# Fitting a minibinder to a hydrophobic patch with a charged rim

A site that sets oily side chains beside charged ones poses a double problem: a binder has to cover the nonpolar surface while leaving each nearby charge either a partner or access to water. The target here, a putative zinc ribbon domain-containing protein from Methanobrevibacter, has such a site.

Target sequence: MGFCNSCGRPMGRNDYGTNEDGSPNQDYCKDCFQNGEFTEPDITINEMIIRNAERMLRRNRDLREEEATGILCNFLPNLKRWNPNPDDEIEDEDEPVRGYRGGF

Starting design, a helical minibinder of 69 residues: MLEALRKALAEFMESDDPEIGRYVARELIRIAEEVRKSGDKELIREYREILKEFYGELWYLILKKEENQ

The predicted pose of the binder on its target:
Amino acid sequence: MGFCNSCGRPMGRNDYGTNEDGSPNQDYCKDCFQNGEFTEPDITINEMIIRNAERMLRRNRDLREEEATGILCNFLPNLKRWNPNPDDEIEDEDEPVRGYRGGF
Amino acid sequence: MLEALRKALAEFMESDDPEIGRYVARELIRIAEEVRKSGDKELIREYREILKEFYGELWYLILKKEENQ
């Protein structure tokens, strides 16, 4: 299951954002990325965490607020948009160290 | 090192038991700082794999429920 590298939601075939040329962007969903640009360029990771925790809680009544927020706090910082070292996050298997810098 | 957590995640994924899911979530949150501070690359990688798999299962369950409504 692939996830948006901005908000963390799952992406199906019709959920991809669009590059400037209209082609599908493989990293970000259509809510986060349109026409080559982030739809909310000024949103902070904390705001994204809070908003997405609320969205999850409305749909998953088995979790409490601190559980949803805490999982997102540990998951989102690893995504390309929020990772302070984006060049080497996932595709460089010679240096697995990057995982712990990225957010948890 | 994370054997109990992996077993709990596997049980959650097989059963969809919300109490197991809450246990896995609380454990992932509780140990996060300790794992990060350990500097143990293999432990950090293992933690991240468990977190990603659990996160995916949470969304899978949400989407599955929405299909049944």
């Amino acid at each position: 299951m692939g996830f948006c590298n901005s908000c963390g939601r799952p992406m199906g075939r019709n959920d991809y954002g669009t590059n400037e040329d209209g082609s599908p962007n493989q990293d970000y969903c259509k809510d986060c990325f349109q026409n080559g640009e982030f739809t909310e360029p000024d949103i902070t990771i904390n705001e994204m965490i809070i908003r997405n925790a609320e969205r999850m809680l409305r749909r998953n009544r088995d979790l409490r607020e601190e559980e949803a927020t805490g999982i997102l706090c540990n998951f989102l910082p690893n995504l390309k948009r929020w990772n302070p070292n984006p060049d080497d996050e996932i595709e460089d298997e010679d240096e697995p160290v990057r995982g712990y810098r990225g957010g948890f | 090192m994370l054997e109990a957590l992996r077993k709990a995640l596997a049980e959650f994924m097989e059963s969809d038991d919300p109490e197991i899911g809450r246990y896995v979530a609380r454990e992932l949150i509780r140990i996060a700082e300790e794992v990060r501070k350990s500097g143990d690359k293999e432990l950090i990688r293992e933690y991240r794999e468990i977190l990603k798999e659990f996160y995916g299962e949470l969304w899978y369950l949400i989407l599955k429920k929405e299909e049944n409504q």

All structures and effects on binding here are computed from a structure prediction model's assessment of the interface, not measured. Each mutant carries substitutions in the binder and is compared with the current lead, the best design up to that point.

## Helix 3 and the nonpolar patch

What happens when the starting design takes Tyr55Pro and Glu66Ala?

Result: A large predicted loss. In the lead, binder Tyr55 lies against target Phe3, Gly8, Met56, Leu72 and Phe75 and hydrogen-bonds to the Gly8 backbone, while binder Glu66 forms a salt bridge with target Arg59. The mutant cannot be placed reliably on the target. Proline lacks the aromatic ring and hydroxyl and may distort the helix, though the lost charge could also matter.

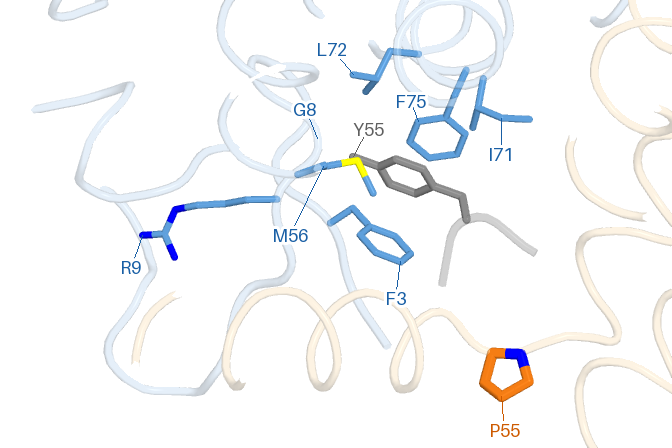
Tyr55Pro laid onto the lead's pose near target Phe3, Gly8, Met56 and Phe75, with the old side chain gray, the new one orange and target residues blue. The close-ups each come from a single predicted structure, whose polar contacts are dashed; the text counts only contacts that most of the models share.

How does the binder respond to Arg48Ala with Phe54His?

Result: Predicted affinity is far lower. Binder Arg48 only grazes target Asn78 and Glu89, whereas binder Phe54 rests on target Ile71. The more polar histidine may suit that hydrocarbon poorly, but the mutant's position is too uncertain to show its contacts.

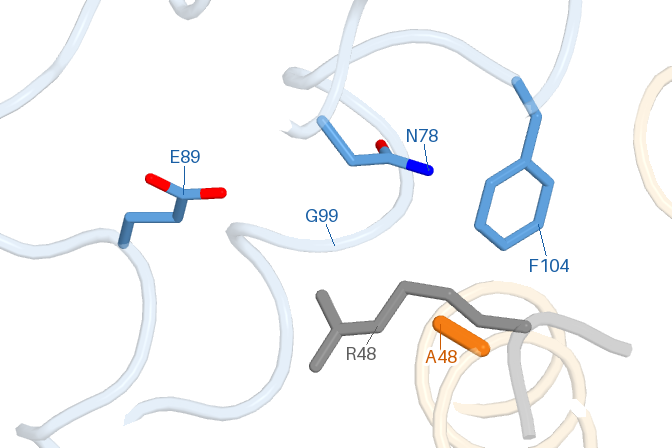
Arg48Ala laid onto the lead's pose, near target Asn78 and Glu89.

What do Tyr47Asn and Phe54Gly do together?

Result: The pair is predicted to be very harmful. Binder Tyr47 just brushes target Asn74, so the likelier cause is glycine, which removes the ring covering target Ile71 and tends to loosen helices. No dependable complex emerges to confirm this.

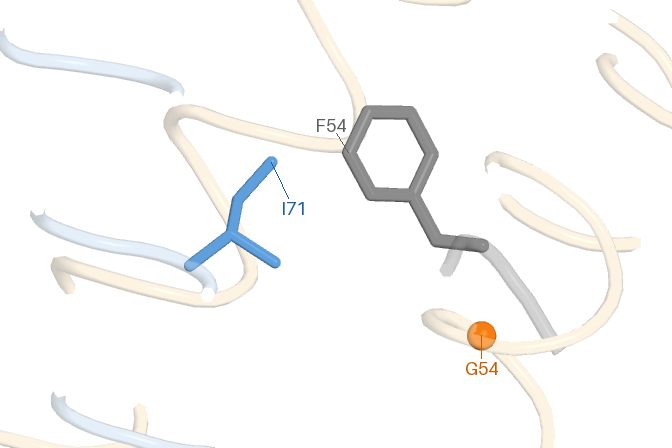
Phe54Gly beside target Ile71.

## The charged rim and the patch beside it

How does Arg26Ile fare alongside Glu66Tyr?

Result: This mutant is predicted to bind more weakly. The binder gives up salt bridges from Arg26 to target Glu67 and from Glu66 to target Arg59. The new isoleucine hardly reaches its partner, and the tyrosine offers contact without charge. A new hydrogen bond from binder Arg22 to the backbone of target Asp62 apparently does not compensate.

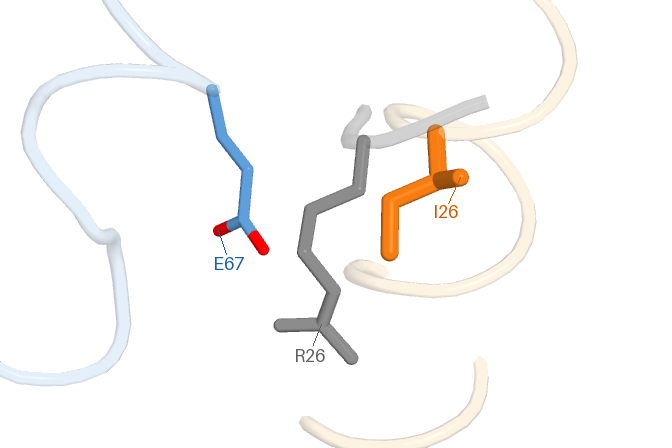
Arg26Ile beside target Glu67.

What follows from Phe54Leu and Tyr55Gln?

Result: Predicted affinity drops sharply. The binder loses neighboring rings that cover target Ile71, Leu72 and Phe75, and no trustworthy bound arrangement is found. Leucine is still hydrophobic and glutamine can still hydrogen-bond, so aromatic size and shape probably matter at one or both positions.

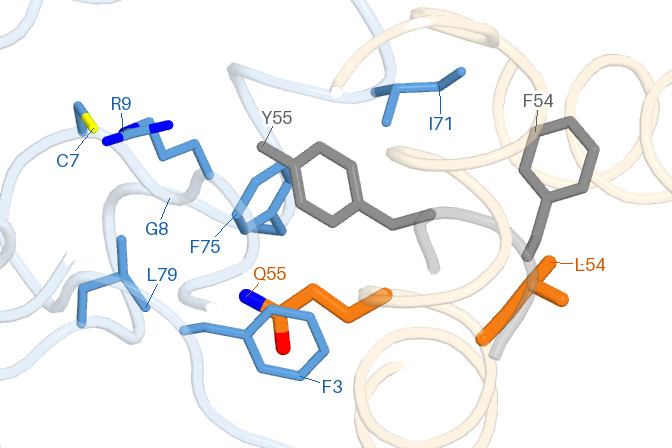
Phe54Leu and Tyr55Gln with target Phe3, Gly8, Ile71 and Phe75.

What is the effect of Tyr55Pro with Gly56Ala?

Result: Much weaker binding is predicted. Binder Gly56 makes only glancing contact with target Met1 and Phe3, and the mutant's placement is too doubtful to say what alanine does there. Trading the extensively engaged tyrosine for a helix breaker could explain the loss by itself.

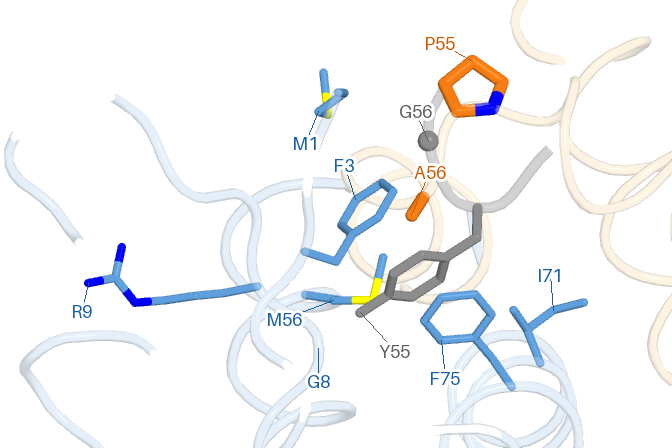
Tyr55Pro and Gly56Ala laid onto the lead's pose, near target Met1, Phe3, Gly8 and Phe75.

Where do Arg22Asp and Tyr60Trp take the design?

Result: To a large predicted loss. Binder Arg22 lies along target Asp62, Arg64 and Glu67, forming a salt bridge with the last. Aspartate keeps no stable contact, plausibly because it is short and repelled by those acids. Binder position 60 only skims target Met1 with either ring, and the binder shifts, making new contacts around target Gly70 and Cys73.

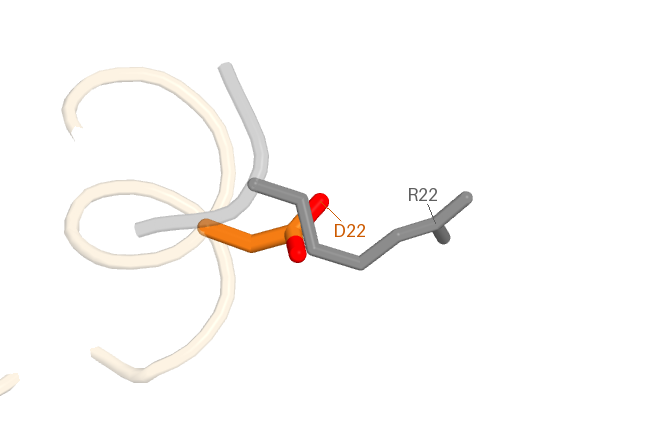
Arg22Asp with the old binder laid onto the new pose, and no target residue near enough to draw.

What comes of Arg26Val plus Ile62Val?

Result: The combination is predicted to be strongly harmful. Binder Val26 cannot form the salt bridge to target Glu67, and the shortened position 62 keeps target Arg59 but loses Asn60. The binder also moves, breaking its Tyr55 hydrogen bond and Glu66 salt bridge, so the damage seems to spread beyond the substituted sites.

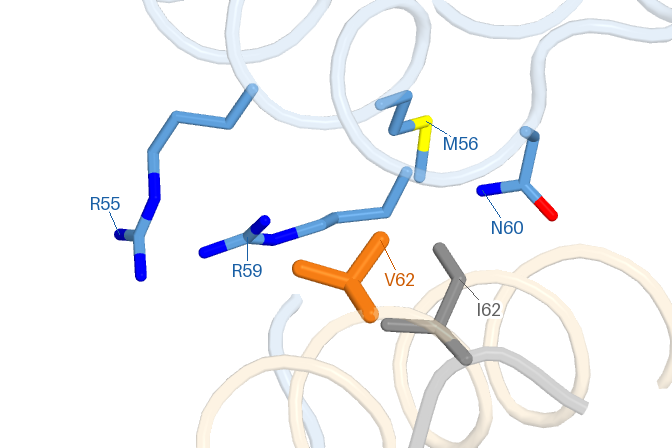
Ile62Val with target Met56, Arg59 and Asn60.

How do Arg22Tyr and Lys65Asn compare with the current lead?

Result: Predicted affinity is much lower. Binder Tyr22 touches target Asp62 and Leu63 but gives up the salt bridge to Glu67, while binder Asn65 loses the one lysine makes with target Asp62. These acids appear to need positive partners.

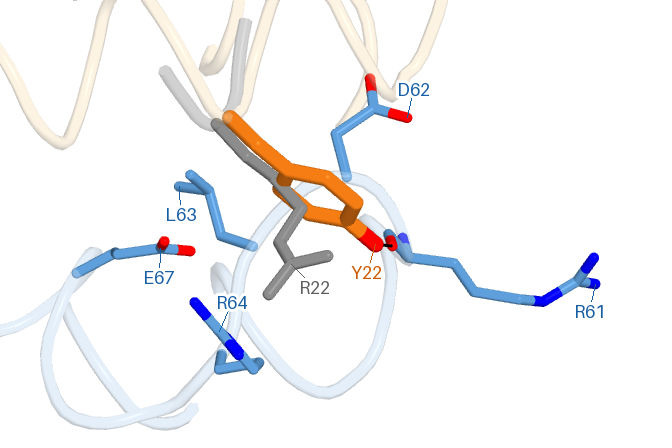
Arg22Tyr with target Asp62, Leu63, Arg64 and Glu67.

## Around target Phe3, Phe75 and Asn78

What if the binder carries Arg48Thr and Leu51Tyr?

Result: It is predicted to bind far more weakly. Binder Leu51 nestles among target Ile71, Asn74 and Phe75, where tyrosine may be too bulky. The mutant has no well-defined docking, and the threonine's share is unknown.

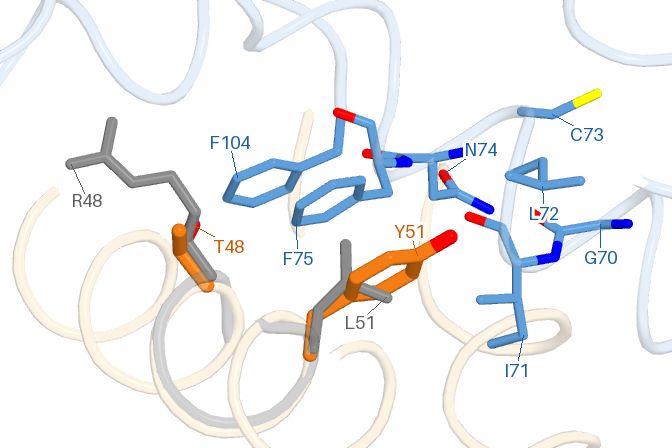
Leu51Tyr and Arg48Thr laid onto the lead's pose, near target Ile71, Asn74 and Phe75.

What about Arg36Ile with Leu51Val?

Result: Another large predicted loss, with no reliable complex. Binder Arg36 has no lasting target contact, which points tentatively to position 51. Valine is shorter than leucine and less favorable in a helix, and may fail to reach across target Ile71, Asn74 and Phe75.

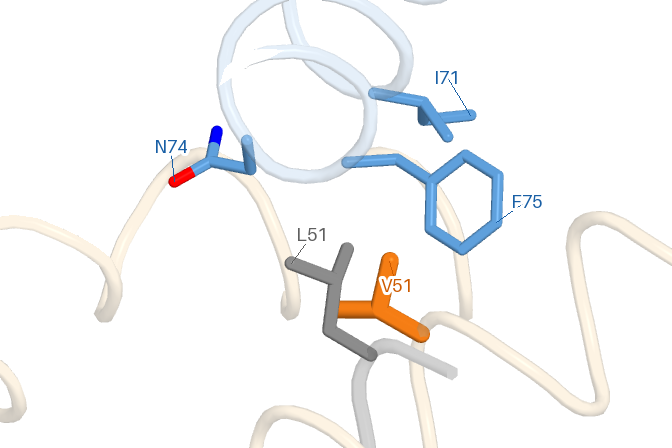
Leu51Val with target Ile71, Asn74 and Phe75.

How does the design fare with Arg48Lys and Gly56Ala?

Result: It is predicted to bind more tightly and becomes the current lead, carrying both substitutions forward. Marginal contacts firm up as binder Lys48 settles against target Asn78 and binder Ala56 against target Phe3. Alanine may also steady the helix, though neither change can be credited alone. Its presence here suggests that proline is the main problem in the earlier mutant containing Gly56Ala.

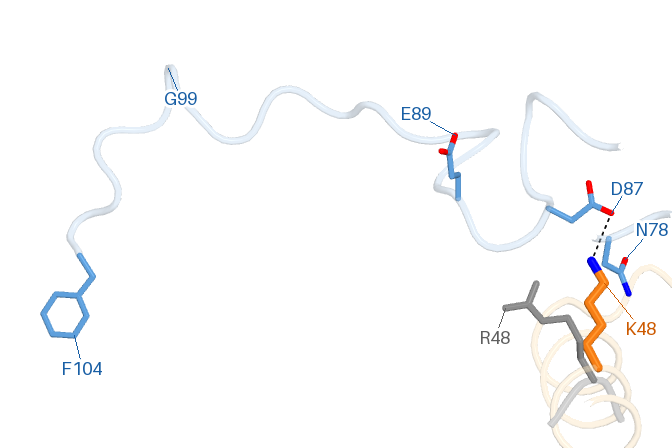
Arg48Lys with target Asn78, Asp87 and Glu89.

What changes with Val24Thr and Lys52Met?

Result: Predicted affinity is higher, and both substitutions join the current lead. Binder Lys52 contacts target Phe75, whereas methionine reaches Phe3 as well. A flexible, uncharged side chain plausibly suits these rings better. Binder position 24 makes no consistent target contact either way, but an indirect contribution is possible.

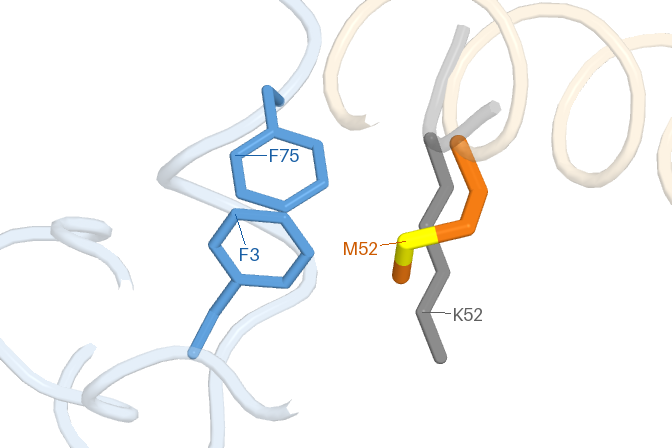
Lys52Met with target Phe3 and Phe75.

## The surroundings of the contact face

What is the effect of Asp16Gly with Lys37Arg?

Result: A predicted gain, making this mutant the current lead. Neither binder position, 16 in a loop or 37 in helix 2, holds a contact with the target before or after, so the contacts do not explain it.

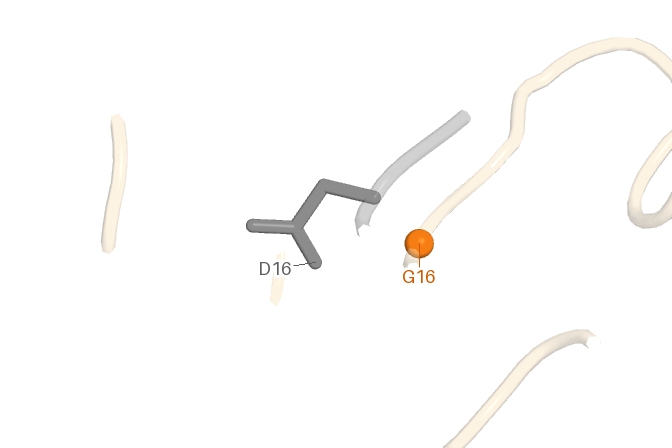
Asp16Gly, with no target residue close enough to show.

And Ser15Thr with Glu67Leu?

Result: The pair is predicted to be harmless, with affinity about level, and the current lead stays. These binder positions, in helices 1 and 3, lack stable target contacts in both designs.

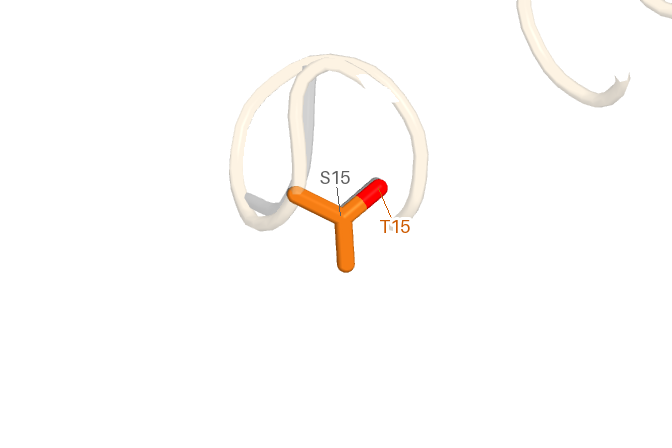
Ser15Thr, with no target residue within drawing range.

## The polar edges of the site

What do Arg22Met and Glu66Lys do?

Result: They bring a large predicted loss. In the current lead, binder Arg22 hydrogen-bonds to the backbone of target Asp62 and lies against Asp62 and Glu67, which methionine scarcely reaches. Binder Lys66 puts a positive charge beside target Arg59, probably turning a salt bridge into repulsion.

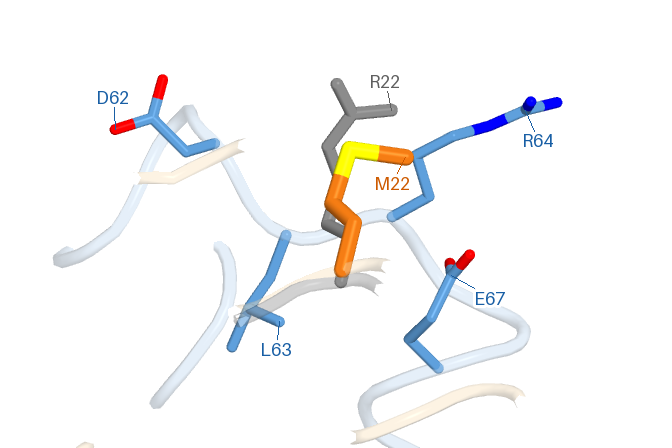
Arg22Met with target Asp62, Arg64 and Glu67.

How does Arg22Trp perform with Lys48Val?

Result: Binding is predicted to be far weaker. Binder Trp22 spreads over target Asp62, Leu63, Arg64 and Glu67 but lacks arginine's charge and backbone hydrogen bond. Binder Val48 meets target Phe104 instead of Asn78, and binder Leu58 loses target Met56 and Leu63. Bulk at the rim seems a poor substitute for polar pairing, although either change could be responsible.

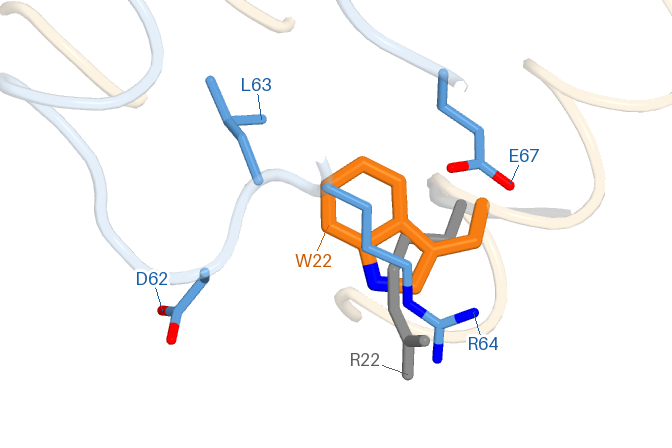
Arg22Trp with target Asp62, Leu63, Arg64 and Glu67.

What happens with Arg36Asn and Lys48Gln?

Result: Predicted affinity is lower, so the current lead stands. Binder Gln48 only brushes target Asn78, where lysine makes firm contact, and binder position 36 has no stable partner either way. The looser fit or the reduced positive charge may account for the loss.

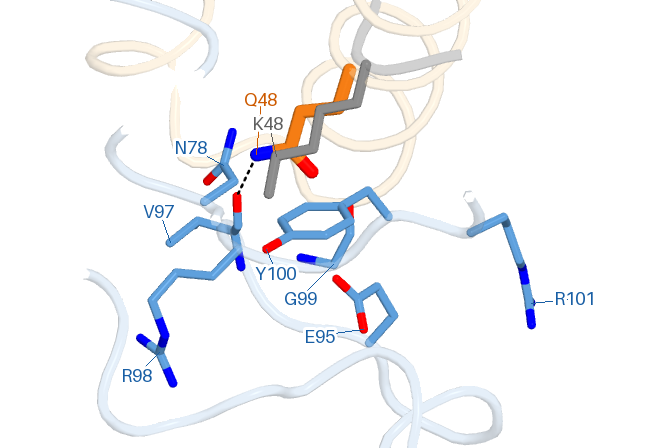
Lys48Gln with target Asn78, Glu95 and Arg101.

## The interface as a whole

The best design overall carries Asp16Gly, Val24Thr, Lys37Arg, Arg48Lys, Lys52Met and Gly56Ala. Its predicted affinity is far higher than the starting design's, and its interface is modelled with confidence.

Final sequence: MLEALRKALAEFMESGDPEIGRYTARELIRIAEEVRRSGDKELIREYKEILMEFYAELWYLILKKEENQ

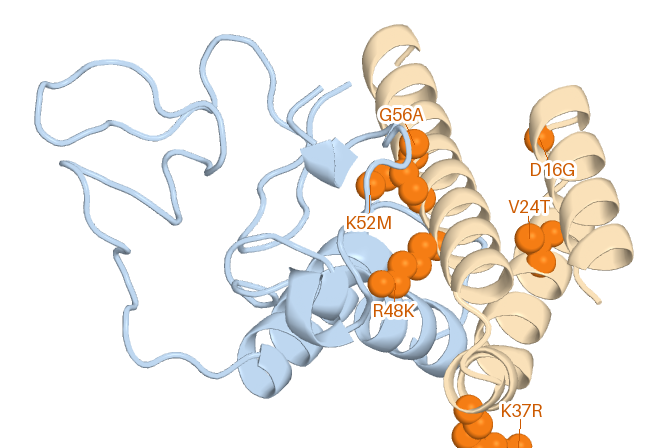
The final complex, with the target pale blue, the binder pale orange and side chains that differ from the start as orange spheres.

Because substitutions come in pairs, preferences at single positions are inferences. The predictions favor a hydrophobic face on binder helix 3, with Leu51 and Phe54 over target Ile71, and binder Tyr55 spanning the patch while hydrogen-bonding to the backbone of target Gly8. Binder Met52 against target Phe75 and binder Ala56 against target Phe3 extend this face. The binder's Ala25, Leu28, Ile29, Leu58, Trp59, Ile62 and Leu63 add further nonpolar contact, though only position 62 among them is varied.

At the rim, the predictions favor long, charged side chains: binder Arg22 and Arg26 facing target Asp62 and Glu67, binder Glu66 facing target Arg59, and binder Lys48 against target Asn78. The final model also pairs binder Lys41 with target Glu91. The predictions disfavor proline or glycine in place of the central aromatics, smaller or more polar replacements for those rings, a bulkier or shorter residue at binder position 51, and neutralizing or reversing the charges that meet the rim.